User: The target is a nucleotidyltransferase domain protein from an unclassified Synechococcus, and the binder is an 89-residue minibinder.

Target sequence: MEPSLERPDQIYLFGSRARGDWDGLSDTDLLVVAANKHLAETWADQVLDSGLAEDVIGLDREAWAQLPKSTSVVWRNAAKVAIPLLAERP

Starting binder: PPTLKDILADSMAIQVYLDLLAAGDDGGMSGAEIDEDVNEAITMTETNLRTLDRMPIPRSLRPRARRLRRRMVTQLAILRRERAARAAA

Backbone model:
Amino acid sequence: MEPSLERPDQIYLFGSRARGDWDGLSDTDLLVVAANKHLAETWADQVLDSGLAEDVIGLDREAWAQLPKSTSVVWRNAAKVAIPLLAERP
Amino acid sequence: PPTLKDILADSMAIQVYLDLLAAGDDGGMSGAEIDEDVNEAITMTETNLRTLDRMPIPRSLRPRARRLRRRMVTQLAILRRERAARAAA
């Protein structure tokens, strides 16, 4: 079974740690990347339900890959500094 | 048309940008590049607030939409203060 069926491709940490309050998961934002939009949203909902973060969104693999070339400077910057939380697959 | 999740995603990306500004991390950008980025973030947030205010929102999602709106209003205020501070320098 492919590892991608057992977990998303990646979960990225966005924002909030710059405030220096690590007990405040309520302000933690996460972005889940998966093979397609349905999987990404399904995984994002599961992560949200686990209580790890206040808000969780999902992007499919292609949408994530295009962010460095996005016309939005806000999104290009966010993609540059997002922190991966899962170990990379072999 | 943008969904509630699309607006949330933009707000999350803007929060990353605000965190970078607060940390003093300009990523090697010139002052003019930073000014352009701040203006884009303001335009994005203003546009998304207008969209959110016009969007039909199912009753079950209204508490989340209200929280998102408050977050975006706070983000917009911070961005406008940054623009004003930079213009005064």

What does the site look like?

Advisor: The target's strands offer hydrophobic F14 and I57 along with acidic D29 and D55, and its loops add G15, S16, E54 and S72. A helical stretch supplies a mostly nonpolar surface that includes V73, V74, W75, N77, A78 and V81. The binder's first helix lies across the site, its second meets target V73, and its third points arginines at the acidic residues. Every structure and binding effect described here is computed rather than measured.

User: Call the best design so far the template. What happens when the starting binder takes L20M and M29L?

Advisor: This mutant outperforms the start in silico and becomes the template. In helix 1, binder L20 rests against target V81, whereas the more flexible methionine only grazes target N77. Binder position 29, in a loop, has no lasting contact with the target as either residue. The contacts do not explain the gain, and neither mutation can be credited alone.

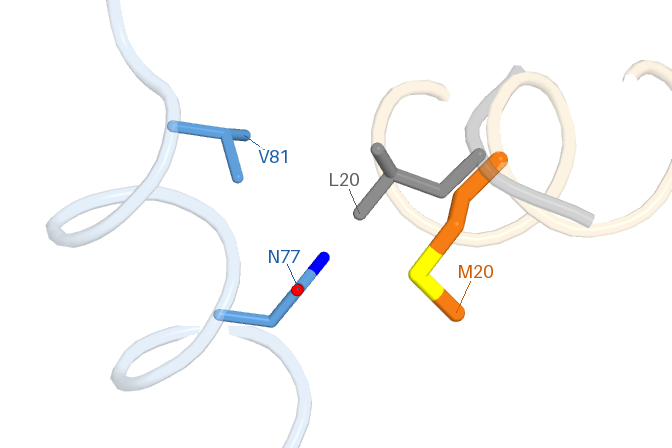
L20M beside target N77 and V81, with the old side chain in gray, the new one in orange and target residues in blue. Only one of the repeated predictions is pictured each time, with dashes for its possible hydrogen bonds; only those that persist from model to model count as bonds in the text.

User: What about A9M, in helix 1?

Advisor: It is a far poorer predicted binder, so the template keeps A9. That alanine fits against target I57 and W75, and with methionine the binder cannot be placed reliably. The likely reason is that a space suited to a methyl group cannot take a long side chain without displacing the helix.

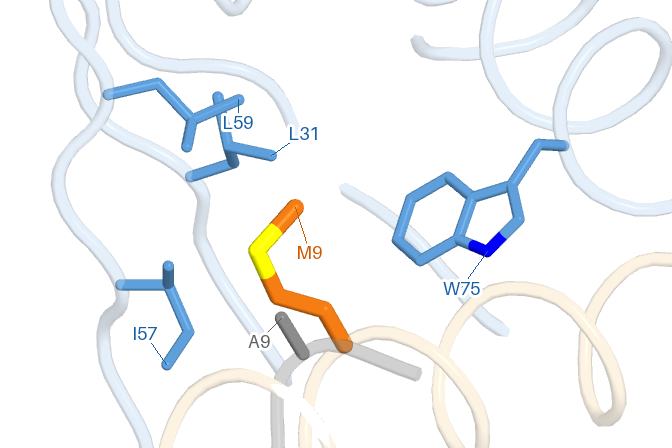
A9M with target L31, I57, L59 and W75.

User: How does V16A, further along that helix, fare?

Advisor: It is about level with the template in silico and is not kept. Binder V16 sits against target F14 and A78, while alanine just brushes target F14, G15, N77 and V81. The packing provided by valine's extra methyl groups appears dispensable.

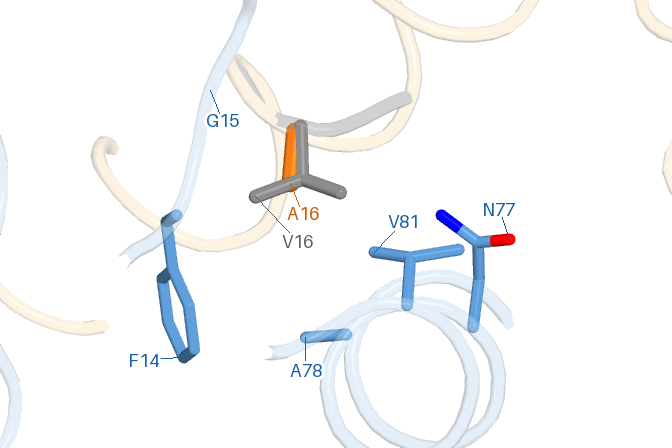
V16A with target F14, G15, N77, A78 and V81.

User: And V16Y at the same position?

Advisor: This mutant underperforms badly in silico and is dropped. Where valine nestles against target F14 and A78, tyrosine leaves no dependable model of the complex. Its large aromatic ring probably has too little room between the helix and the target.

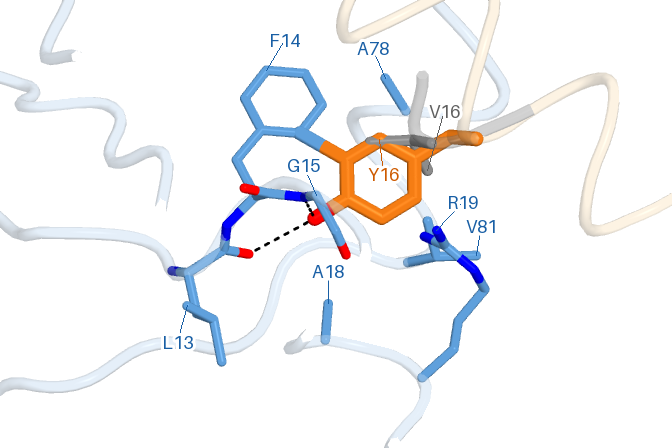
V16Y amid target residues including F14, G15, A78 and V81.

User: What does V16Q do?

Advisor: It also gives a much poorer predicted binder, and the template stands. Glutamine keeps contact with target F14 and trades target A78 for V81, while binder R64 gains a salt bridge to target D55. Burying a longer, polar side chain among nonpolar groups may cost more than those contacts return, since an amide gives up its hydrogen bonds to water.

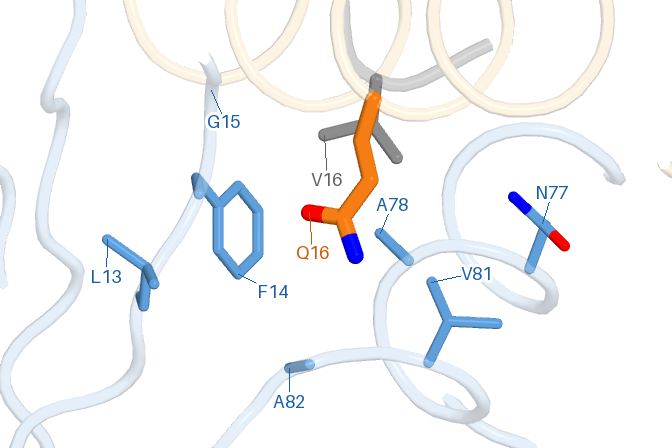
V16Q amid target residues including F14, N77, A78 and V81.

User: Suppose I14V and V16A are made together?

Advisor: The pair outperforms the template in silico, and both mutations are carried forward. Binder position 14, in helix 1, still leans on target V74 with one carbon fewer. Binder A16 gives up valine's packing with target F14 and A78 for glancing contact with target G15, N77 and V81. Since V16A alone is neutral, the gain may come from I14V or from the combination, though the contacts show no clear cause.

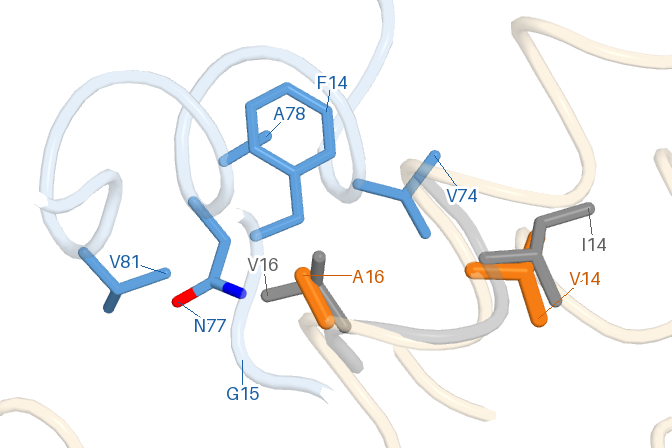
I14V and V16A with target F14, G15, V74, N77, A78 and V81.

User: What comes of D37I, in helix 2?

Advisor: The result is a better predicted binder, which becomes the template. Binder D37 lies against target V73, and isoleucine reaches both V73 and N77. Replacing a charge with hydrocarbon beside a valine plausibly helps, but the surrounding interface shifts too. Binder A16 now meets target A78, binder E36 meets target V73, and binder E40 gains a hydrogen bond to target S72. Meanwhile, binder A13, V14 and Y17 lose their packing against target V74.

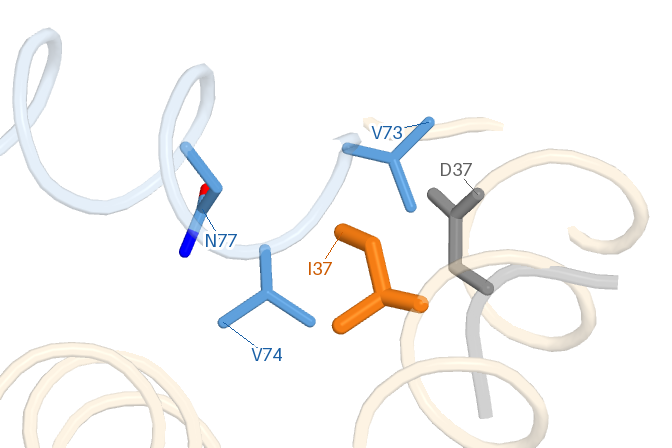
D37I with target V73, V74 and N77.

User: Back in helix 1, what is the effect of D19A?

Advisor: Predicted binding is essentially unchanged, and D19 stays. The aspartate lies against target G15 and S16 and hydrogen-bonds to the S16 backbone, while alanine retains only the G15 contact. Elsewhere, binder M12 loses contact with target F14, and binder R67 gains a hydrogen bond to the backbone of target E54. The aspartate's bond seems either to be worth little or to be compensated.

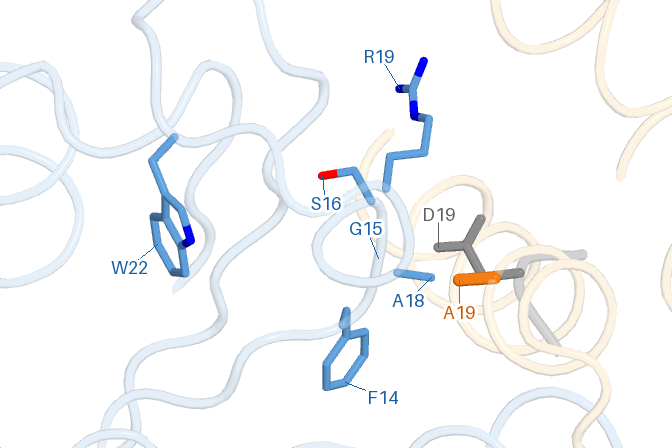
D19A near target residues including G15, S16, R19 and W22.

User: How about A16S?

Advisor: It performs much like the template in silico, so alanine remains. Both side chains sit against target A78. Serine is polar yet tolerated, which suggests that size matters more than polarity alone in the tyrosine and glutamine results.

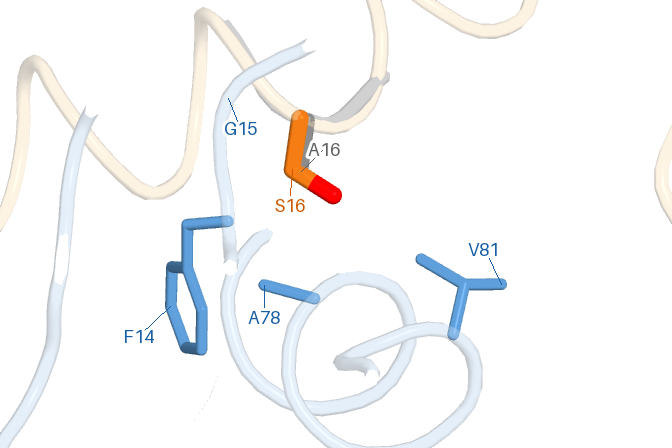
A16S with target F14, G15, A78 and V81.

User: And D19T?

Advisor: This is a comparable predicted binder and is not adopted. Threonine preserves aspartate's contact with target G15 and its hydrogen bond to the target S16 backbone, but no longer packs against S16. Binder M12 again loses target F14. With alanine and threonine both tolerated, a negative charge looks unnecessary here.

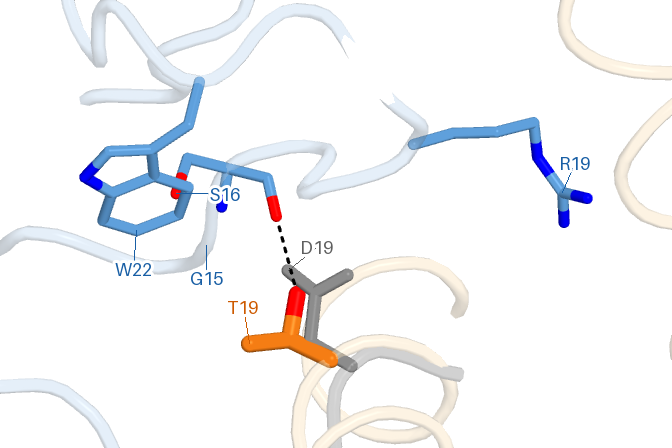
D19T with target G15, S16, R19 and W22.

User: What happens with I37F and E40R, both in helix 2?

Advisor: The mutant underperforms by a wide margin in silico and is discarded. In the template, binder I37 touches target V73 and N77, while binder E40 hydrogen-bonds to target S72 and the backbone of V73 and V74. The mutant has no trustworthy bound arrangement. A carboxylate suits the free backbone NH groups at the start of a helix, and arginine cannot accept such bonds. Phenylalanine may also be too bulky, and the two effects cannot be separated.

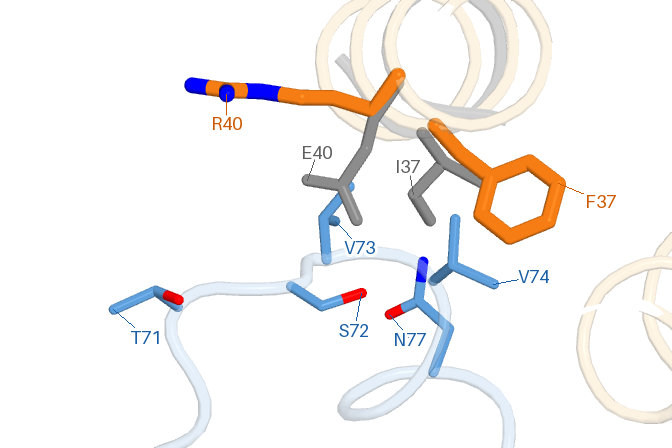
I37F and E40R with target T71, S72, V73, V74 and N77.

User: What if Q15K accompanies D19A?

Advisor: Together they roughly match the template in silico, and neither is kept. In helix 1, binder Q15 only skims target D29. Lysine lies against target G15 and D29, forms a salt bridge with D29 and hydrogen-bonds to the backbone of target D27. Binder A19 again keeps target G15 but loses S16, and binder E36 loses target V73. The new polar bonds may do little more than repay the cost of taking lysine out of water.

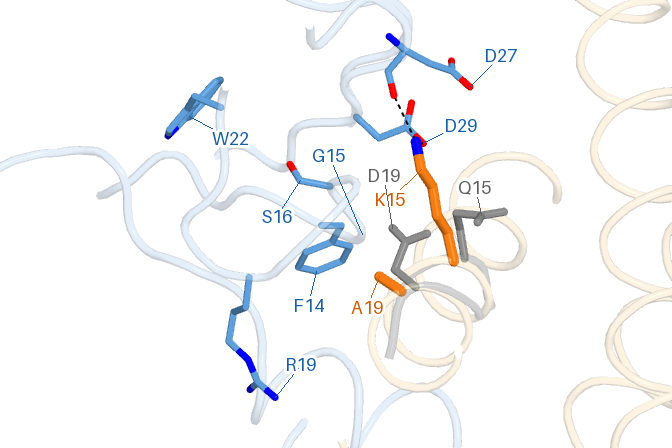
Q15K and D19A near target residues including G15, S16, D27 and D29.

User: How do V14I and R70M compare with the template?

Advisor: They make no appreciable difference to predicted binding, so the template holds. Either residue at binder position 14 now just grazes target V74, and position 70, in helix 3, has no persistent target contact before or after. The choice between valine and isoleucine seems to matter little in this background.

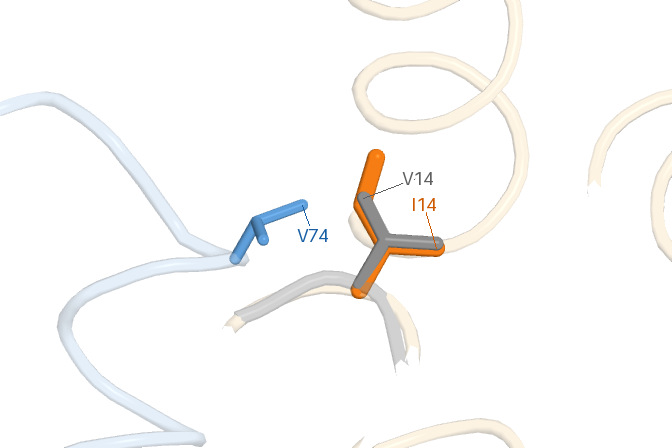
V14I beside target V74.

User: What about R71Y, in helix 3?

Advisor: It is a poorer predicted binder, and R71 is retained. The arginine forms salt bridges with target D29 and D55, whereas tyrosine makes only faint contact with target S16. Leaving those carboxylates without this positive partner probably accounts for the loss.

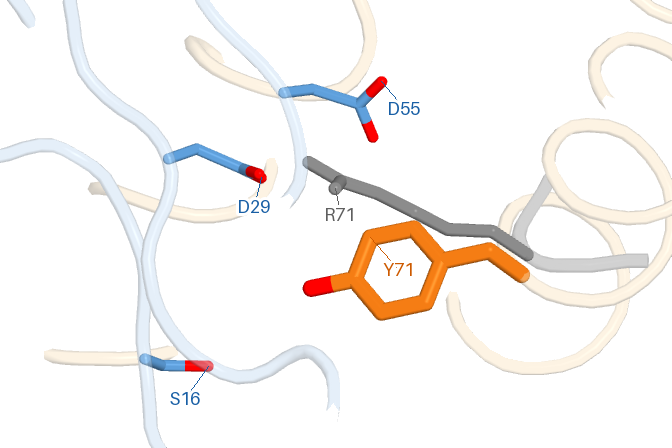
R71Y with target S16, D29 and D55.

User: And I37L with R67Q?

Advisor: In silico this mutant is on a par with the template and is not taken up. Leucine keeps isoleucine's contacts with target V73 and N77 and adds V74. In helix 3, binder R67 forms salt bridges with target E54 and D55, while glutamine makes no stable contact. Either both mutations are mild, or one offsets the other.

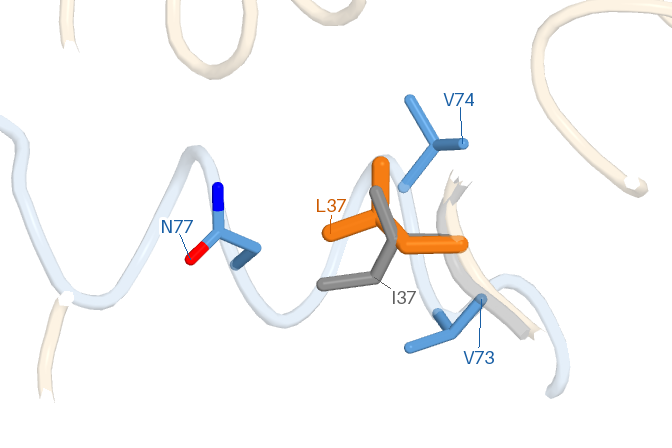
I37L with target V73, V74 and N77.

User: What do P2V and R64D do?

Advisor: They yield a similar predicted binder, leaving the template as it is. Binder position 2, in a loop, holds no regular target contact either way. In helix 3, binder R64 lightly touches target L48, and aspartate loses that touch. Binder R67 also loses its salt bridge to target E54, which suggests that this pairing is not essential.

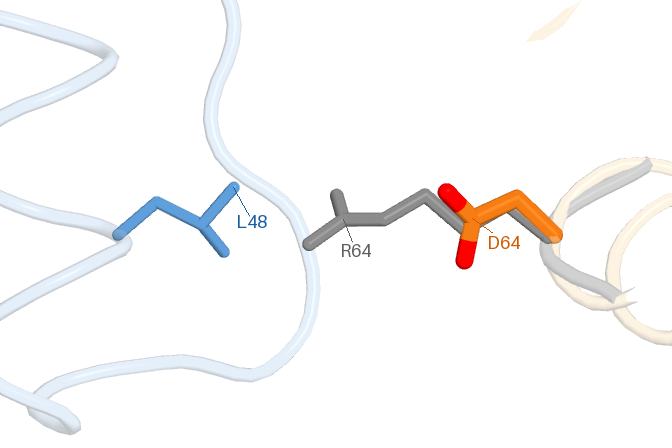
R64D with target L48.

User: Which design is best overall?

Advisor: The template carrying I14V, V16A, L20M, M29L and D37I is the best. It is a far better predicted binder than the start, and its interface is modelled with confidence.

Final binder: PPTLKDILADSMAVQAYLDMLAAGDDGGLSGAEIDEIVNEAITMTETNLRTLDRMPIPRSLRPRARRLRRRMVTQLAILRRERAARAAA

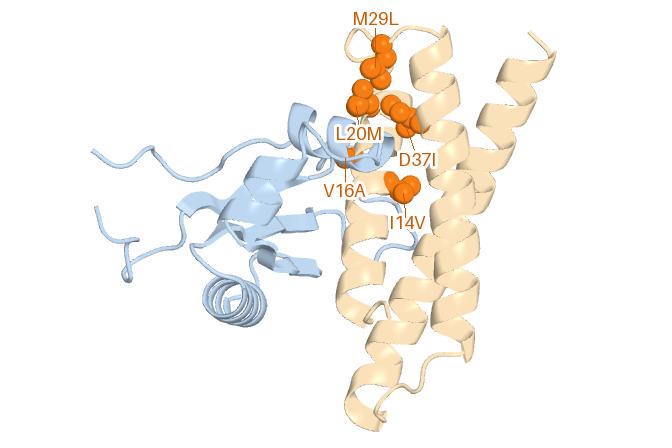
The whole final complex, with the target in pale blue, the binder in pale orange and side chains that differ from the start as orange spheres.

User: What does this target want from a binder?

Advisor: The predictions favor a first helix with a nonpolar face that stays small at positions 9 and 16. In the final model, binder L8, A9, M12 and A13 together cover target F14, I57 and W75, binder D10 hydrogen-bonds to target W75, and binder M20 meets target V81. Position 9 favors alanine over methionine. Position 16 accepts alanine, serine or valine, while tyrosine and glutamine are best avoided. Position 19 is forgiving.

In helix 2, they favor an aliphatic residue at binder position 37 against target V73 and N77. Binder E40 is worth keeping for its hydrogen bonds to target S72, V73 and V74, and the combination of I37F and E40R is one to avoid.

In helix 3, mutants that alter binder R64, R67 or R70 hold their ground, but the predictions favor keeping arginine at position 71, where its positive charge pairs with target D29 and D55.